Target, a ChsH2 C-terminal OB-fold domain-containing protein from Chloroflexota (possibly one domain of it): MTIKKIVSVDPSRFKLNEVNPDEFKLIGYTCNECDIFIFGPATNCQKCTNADVTPVDFSGDATLHSYTLIKVAPAGWIGATPYILAEAELSEGPHVLAEIIGVDFDDLSVGIPLKIAYVIHDSDKVATAVYKWQVSK

Starting binder, a 119-residue nanobody (VHH): QVQLAETGGGLVQPGGARTLSCAASESSVIIPRVGWYRQAPGKPRELVAEINYGGSTKYGDSLKGRFTISRDNAANTVNLQMNNLAPEDTALYYCNAKTIKGGERDDYWGQGTQVTVSS

Folding the sequences together gives this model.
Amino acid sequence: MTIKKIVSVDPSRFKLNEVNPDEFKLIGYTCNECDIFIFGPATNCQKCTNADVTPVDFSGDATLHSYTLIKVAPAGWIGATPYILAEAELSEGPHVLAEIIGVDFDDLSVGIPLKIAYVIHDSDKVATAVYKWQVSK
Amino acid sequence: QVQLAETGGGLVQPGGARTLSCAASESSVIIPRVGWYRQAPGKPRELVAEINYGGSTKYGDSLKGRFTISRDNAANTVNLQMNNLAPEDTALYYCNAKTIKGGERDDYWGQGTQVTVSS
């Protein structure tokens, strides 16, 4: 029996911890000039264009900003339909789109607290960790 | 709302040292820029030290060489090391957090911690 390596769906946005699988982070940058946060890869600040940016591991806490039910999935979607696409606002400010899981559509409302999680999409060749939103307790 | 918890104040003898610490008490939010300010009786509030997330520091002109600001981004804490304290350093010391979210810059202030250098 061969243990598949788990890889991030996007290592520039979602970092896995090889030692502790419960430790995972959304990642990005902060601008050292204007103090904004940027989700994902950046060479320059998107607001002031300064190149003085520093990597950041985000807390993973967010609030639900908007959401919609997707009944017809786009090409390449792995998962059930319908699914809920959520726009979450990180406590640090950036907005992050991902599926929200473990909750019924009718139980959602804007402003509820969210926490980042992931699911494994397993294939014959690779197991991929895909970040998702969950409602925080 | 970011709530700031300051620790480390108190009474100290001349020539002594103190470390002030600042942490966000109600939030896991990462704060990009943190500063220490002080206000002595009858004087305006003045910058003591400021540090951004990347570790760049700025110090008030009157405080050269005696004070050091540092931060631990993993612990989300900011410390002010004060050495060689003198009676003129007696003041209420405030932690200040500068955030920006949704294009709006906000400043958050702690209630302050008193440092008193006995003469």

The site comprises target strand residues T30, D35–F37, T54, P55, D61–T63, E89 and L90, and loop residues N32–C34, K47, D52, V56–S59, S91 and E92. It mixes hydrophobic side chains with several acidic ones. Numbering is sequential along each chain and follows no antibody scheme. All structures and binding effects here come from computational prediction, not laboratory measurement.

Design 1 introduces P32I in CDR1 and I100L in CDR3 of the starting binder. For this variant, binding to the target probably stays about the same. Isoleucine lies against target D35 and F37 as proline does, whereas L100 leaves target D35 and I36 for E92. The pose shifts: binder I30 trades target F37 and F58 for S91, which binder V29 releases, while binder Y53 reaches F37 and binder N52 gains a hydrogen bond to target N32. Gains and losses may roughly cancel, and the starting binder remains the best design so far.

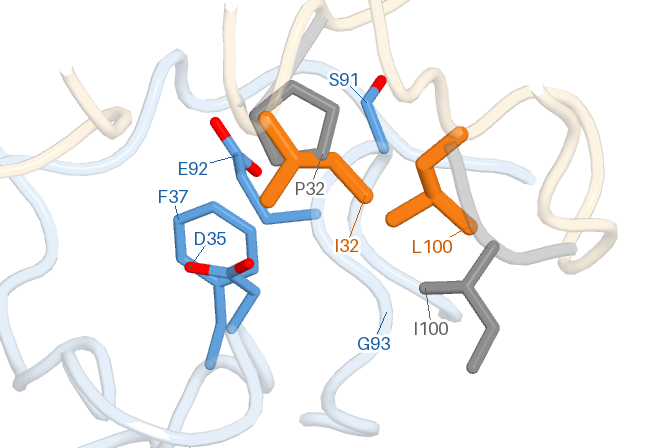
P32I and I100L near target D35, F37 and E92, with the old binder laid onto the new pose; old side chains are gray, new ones orange and target residues blue. The close-ups each come from a single predicted structure, whose polar contacts are dashed; the text follows the consensus of the predictions, so the two can differ.

Design 2 combines R33K in CDR1 with Y53F in CDR2. The variant shows far poorer predicted binding and is set aside. In the parent, binder R33 lies along target D35, forms a salt bridge with it and hydrogen-bonds to the backbone of target N32, while binder Y53 rests on target T30, T54 and V56. The variant cannot be placed reliably on the target. Lysine keeps the charge but lacks arginine's flat, multi-donor guanidinium group, and phenylalanine lacks tyrosine's hydroxyl; either difference could be responsible.

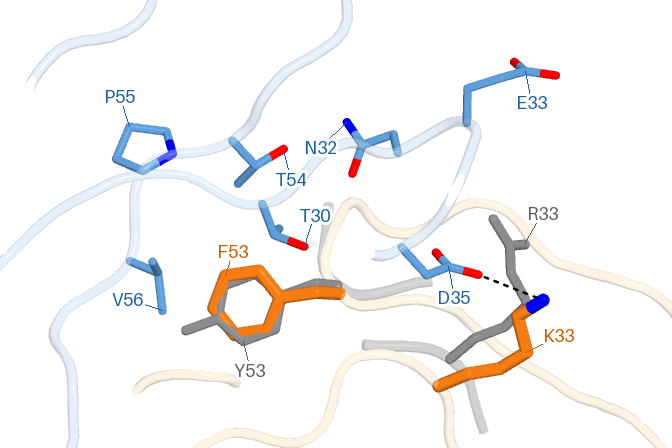
R33K and Y53F, shown with target T30, N32, D35, T54 and V56.

Design 3 carries G54S in CDR2. It yields a binder expected to grip the target less firmly than the best design so far, and is not kept. The backbone of binder G54 hydrogen-bonds to target N32. Serine touches target T54 instead, and neighboring binder N52 also loses its bond to the N32 backbone. Even a small side chain here seems to disturb the loop's close approach to N32.

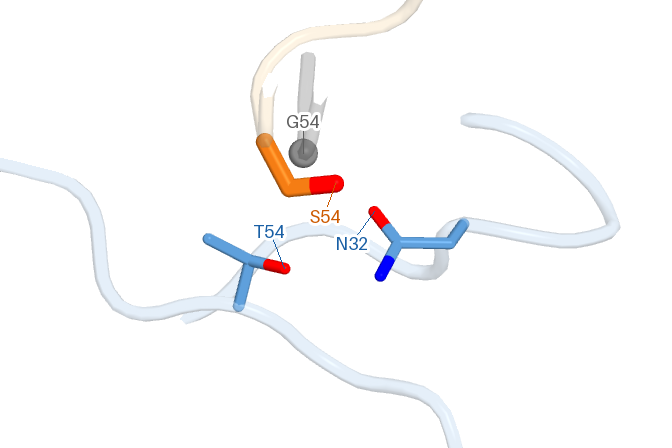
G54S beside target N32 and T54.

Design 4 carries S28W in CDR1. The model estimates that it diminishes binding, and S28 stays. Serine hydrogen-bonds to target D61, whereas tryptophan finds no lasting contact, and binder V29 comes away from target S91. The large ring apparently gives up a polar interaction without finding a surface to cover.

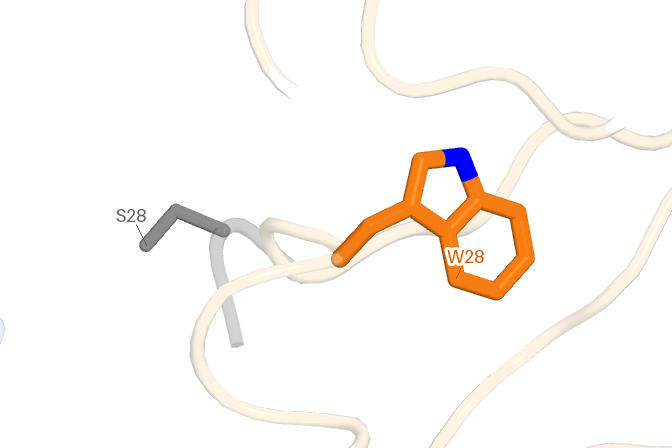
S28W, with the old binder laid onto the new pose and no target residue near enough to draw.

Design 5 pairs V29Q and R33N, both in CDR1. Binding probably deteriorates sharply, and neither is retained. No dependable pose emerges to replace the contact of binder V29 with target S91, or those of binder R33 with target N32 and D35. Asparagine is short and neutral, so it cannot reproduce the salt bridge, although the glutamine may also contribute.

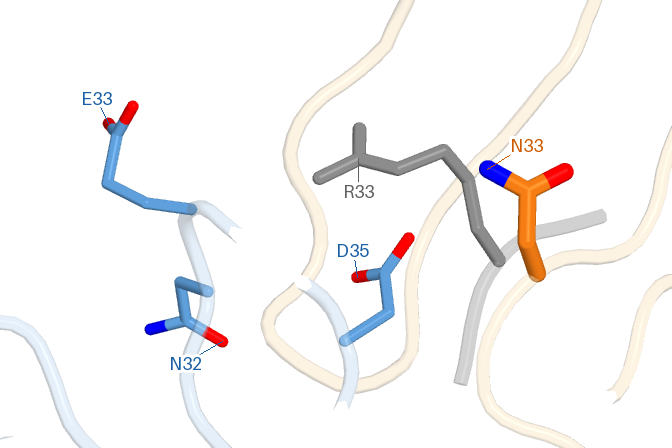
R33N, shown with target N32, E33 and D35.

Design 6 carries R33L alone in CDR1. It shows much poorer predicted binding and is discarded. The arrangement of the complex becomes uncertain, so this single mutation suffices to unsettle the modelled interface. Leucine offers hydrocarbon for packing, but neither a charge for target D35 nor a side-chain donor for the backbone of target N32.

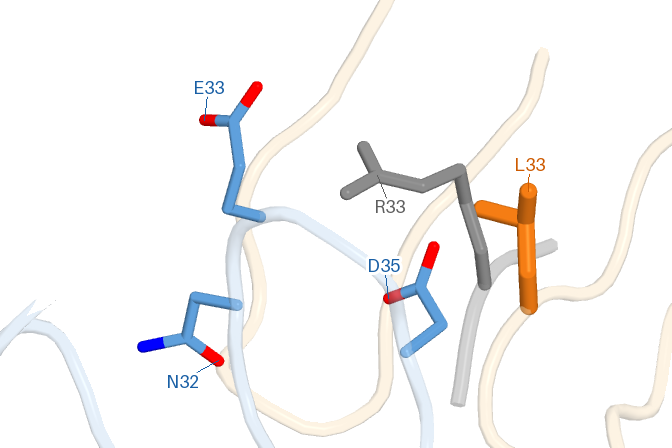
R33L, shown with target N32, E33 and D35.

Design 7 carries R33Q at the same position. This binder is expected to hold the target far less firmly than the best design so far, which is unchanged. Again no trustworthy pose is found, although glutamine can donate hydrogen bonds. Together, the replacements suggest that target N32 and D35 call for arginine's combination of reach, charge and bonding geometry.

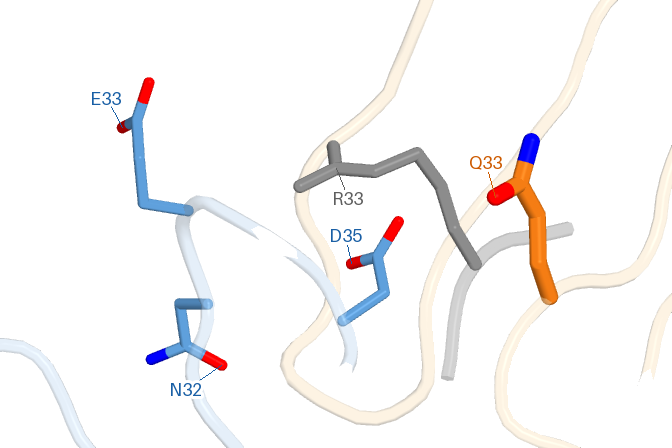
R33Q, shown with target N32, E33 and D35.

Design 8 combines I30F and P32A in CDR1. The model estimates a large loss of binding, and both are dropped. In the parent, binder I30 covers target F37 and F58, and binder P32 meets D35 and F37; the variant has no well-defined position on the target. Phenylalanine may crowd this aromatic patch, or alanine may leave it underfilled and loosen the loop.

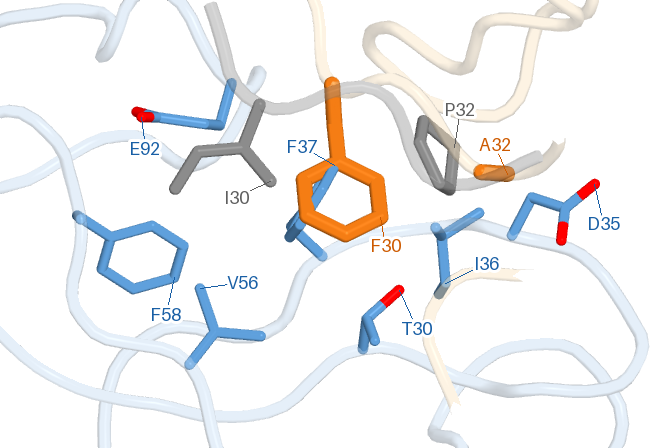
I30F and P32A near target D35, F37 and F58, with the variant laid onto the earlier design's pose.

Design 9 carries G102Y in CDR3. Binding probably improves, and this becomes the best design so far. Glycine makes no persistent contact, but tyrosine spreads over target A62, T63, E89, L90 and S91, and its backbone hydrogen-bonds to that of S91. Binder R33 gains a bond to the target E33 backbone, and binder K101 leaves target E89 and meets S91, which binder V29 releases. Binder R105 loses its salt bridge to target D35 and approaches the like-charged target K47. The newly covered surface appears to outweigh these costs, plausibly because tyrosine suits a partly polar patch.

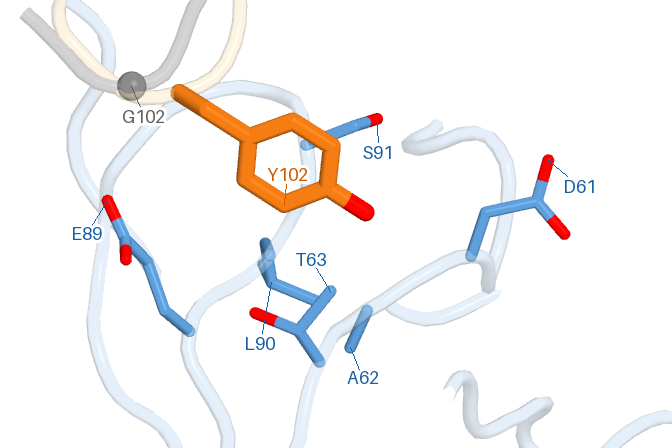
G102Y among target A62, T63, E89, L90 and S91, with the old binder laid onto the new pose.

Design 10 adds I100R in CDR3 to the G102Y binder. It shows poorer predicted binding, so I100 is retained. Arginine preserves isoleucine's packing on target D35 and I36 and adds a hydrogen bond to the target C34 backbone, but brings another positive charge near target K47. Binder K101 slips from target S91 to G93, and binder Y102 loses target A62 and T63. Repulsion and a less well seated tyrosine may cost more than the new bond supplies.

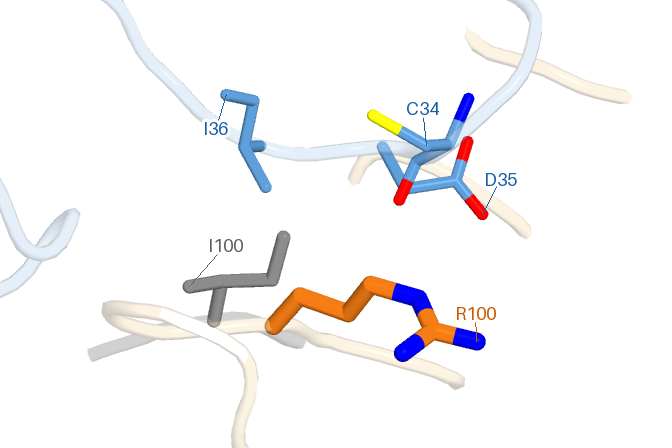
I100R near target C34, D35 and I36, with the old binder laid onto the new pose.

Design 11 adds S56K in CDR2 to the G102Y binder. The result is expected to grip far less firmly than the best design so far and is not adopted. Serine only grazes target D52, whereas lysine forms a salt bridge with target E33. That pairing looks favorable, and the contacts do not account for the decline.

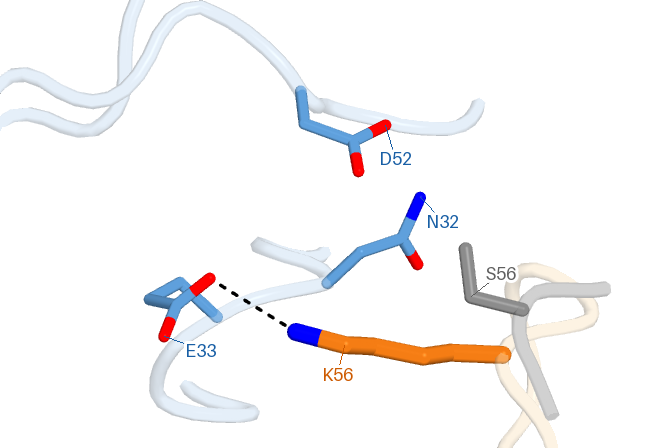
S56K, shown with target N32, E33 and D52.

Design 12 adds N52T in CDR2 and D107E in CDR3 to the G102Y binder. The model estimates that the pair boosts binding, and both are carried forward. Binder N52 lies against target N32 and hydrogen-bonds to its backbone; threonine keeps the packing and also hydrogen-bonds to N32. Binder S56 now touches N32 too and bonds to target D52. Position 107 has no stable target contact before or after. A closer CDR2 fit is a plausible explanation, but neither mutation is tested alone.

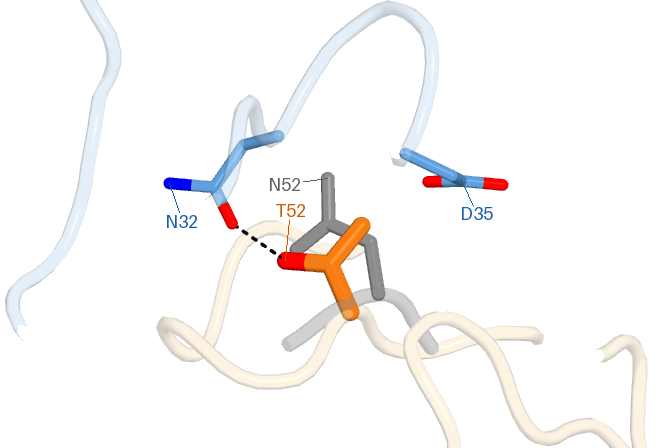
N52T beside target N32 and D35.

Design 13 adds P32F in CDR1 to design 12. Binding probably deteriorates, and proline stays. Phenylalanine contacts the same target residues, D35 and F37, while binder Y53 gains F37 and binder R105 bonds to the D35 backbone. However, binder I30 loses target V56, and binder R33 loses both its packing on D35 and its bond to the target E33 backbone. The bulky ring may displace its neighbors in a way that the smaller isoleucine of design 1 does not for R33.

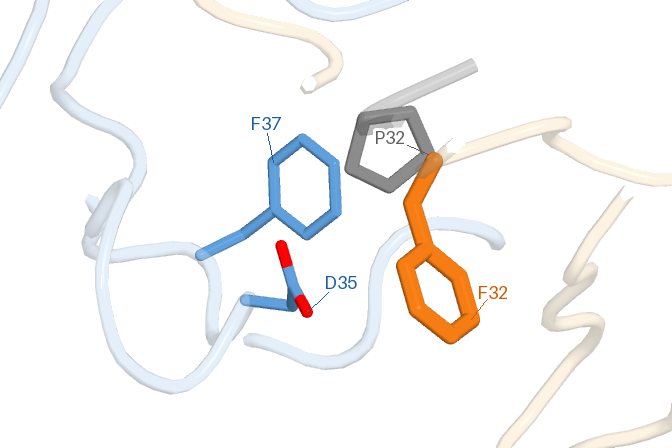
P32F against target D35 and F37.

Design 14 adds S56G in CDR2 and Y102K in CDR3 to design 12. It shows poorer predicted binding and is set aside. Glycine forfeits serine's contacts with target N32 and D52, and lysine keeps none of tyrosine's contacts with target A62, T63 and E89–S91. Binder T52 loses its bond to N32, and binder K101 leaves S91. Binder Y53 touches target T54, and binder R105 moves from target K47 back to its salt bridge with D35, evidently without compensating. The result fits the value of Y102 seen in design 9, but both mutations may contribute.

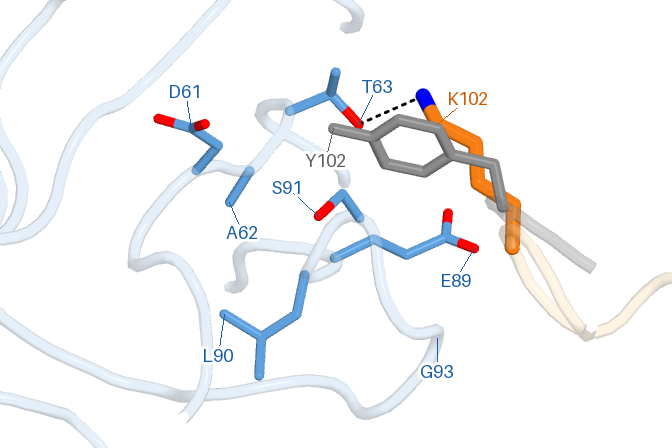
Y102K, shown with target A62, T63, E89, L90 and S91.

Design 15 adds S28R in CDR1 and G54Y in CDR2 to design 12. This binder is expected to grip far less firmly than the best design so far, and is not kept. In the parent, binder S28 only brushes target S59, while the backbone of binder G54 bonds to target N32. The variant yields no reliable pose. Since even serine is unfavorable at position 54, tyrosine may obstruct CDR2, though an effect of the arginine cannot be excluded.

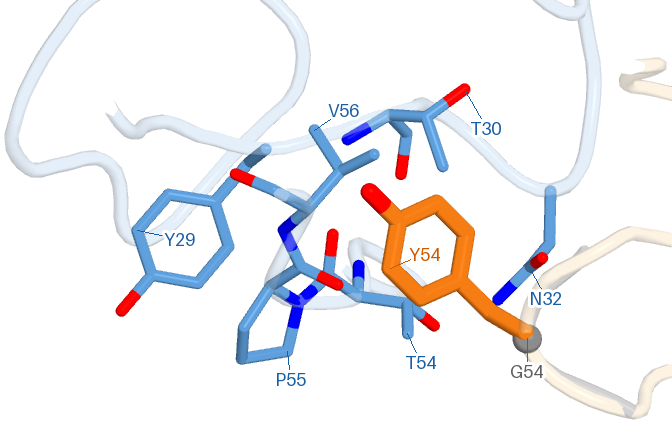
G54Y near target T30, N32 and T54, with the variant laid onto the earlier design's pose.

Design 16 adds S56K in CDR2 and K101H in CDR3 to design 12. The model estimates that the pair boosts binding, and both are retained. Lysine keeps serine's packing on target N32 and exchanges the hydrogen bond to target D52 for a salt bridge with target E33. Binder K101 rests on target S91, which histidine scarcely reaches. The same salt bridge accompanies a large predicted loss in design 11, so it cannot alone explain the gain. The effect of K56 may depend on T52, H101 or E107, or the gain may come from H101 itself.

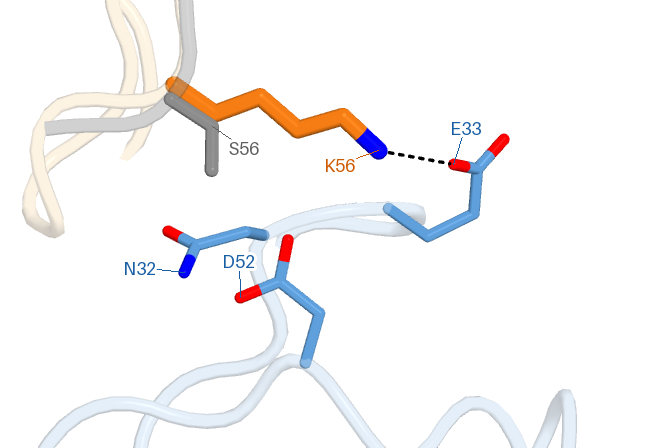
S56K, shown with target N32, E33 and D52.

Design 16 is the best overall. It carries N52T, S56K, K101H, G102Y and D107E, has a confidently modelled interface, and is predicted to bind far better than the starting nanobody.

Final binder: QVQLAETGGGLVQPGGARTLSCAASESSVIIPRVGWYRQAPGKPRELVAEITYGGKTKYGDSLKGRFTISRDNAANTVNLQMNNLAPEDTALYYCNAKTIHYGERDEYWGQGTQVTVSS

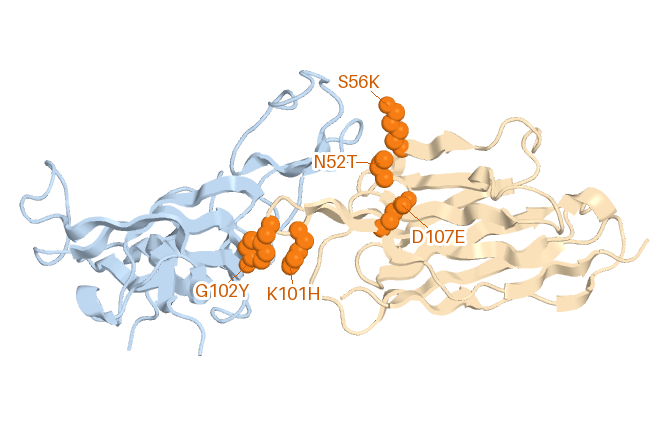
The whole final complex, with the target in pale blue, the binder in pale orange and side chains that differ from the start as orange spheres.

For this target, the predictions favor arginine at binder position 33, pairing with target D35 and bonding to the backbone of target N32 and E33. Beside it, they favor compact nonpolar residues, binder I30 and P32, over the patch around target F37. In CDR2 they favor G54 and T52 against target N32, with Y53 on target T30 and V56. Binder K56 can pair with target E33, but is favored only in the combination that includes T52, H101 and E107. In CDR3 they favor tyrosine at position 102, covering target A62, T63 and E89–S91, and an uncharged hydrophobic residue at position 100 over target D35 and I36. They disfavor replacing R33, adding a side chain at position 54, placing large aromatic rings at positions 28 or 32, and bringing further positive charge toward target K47.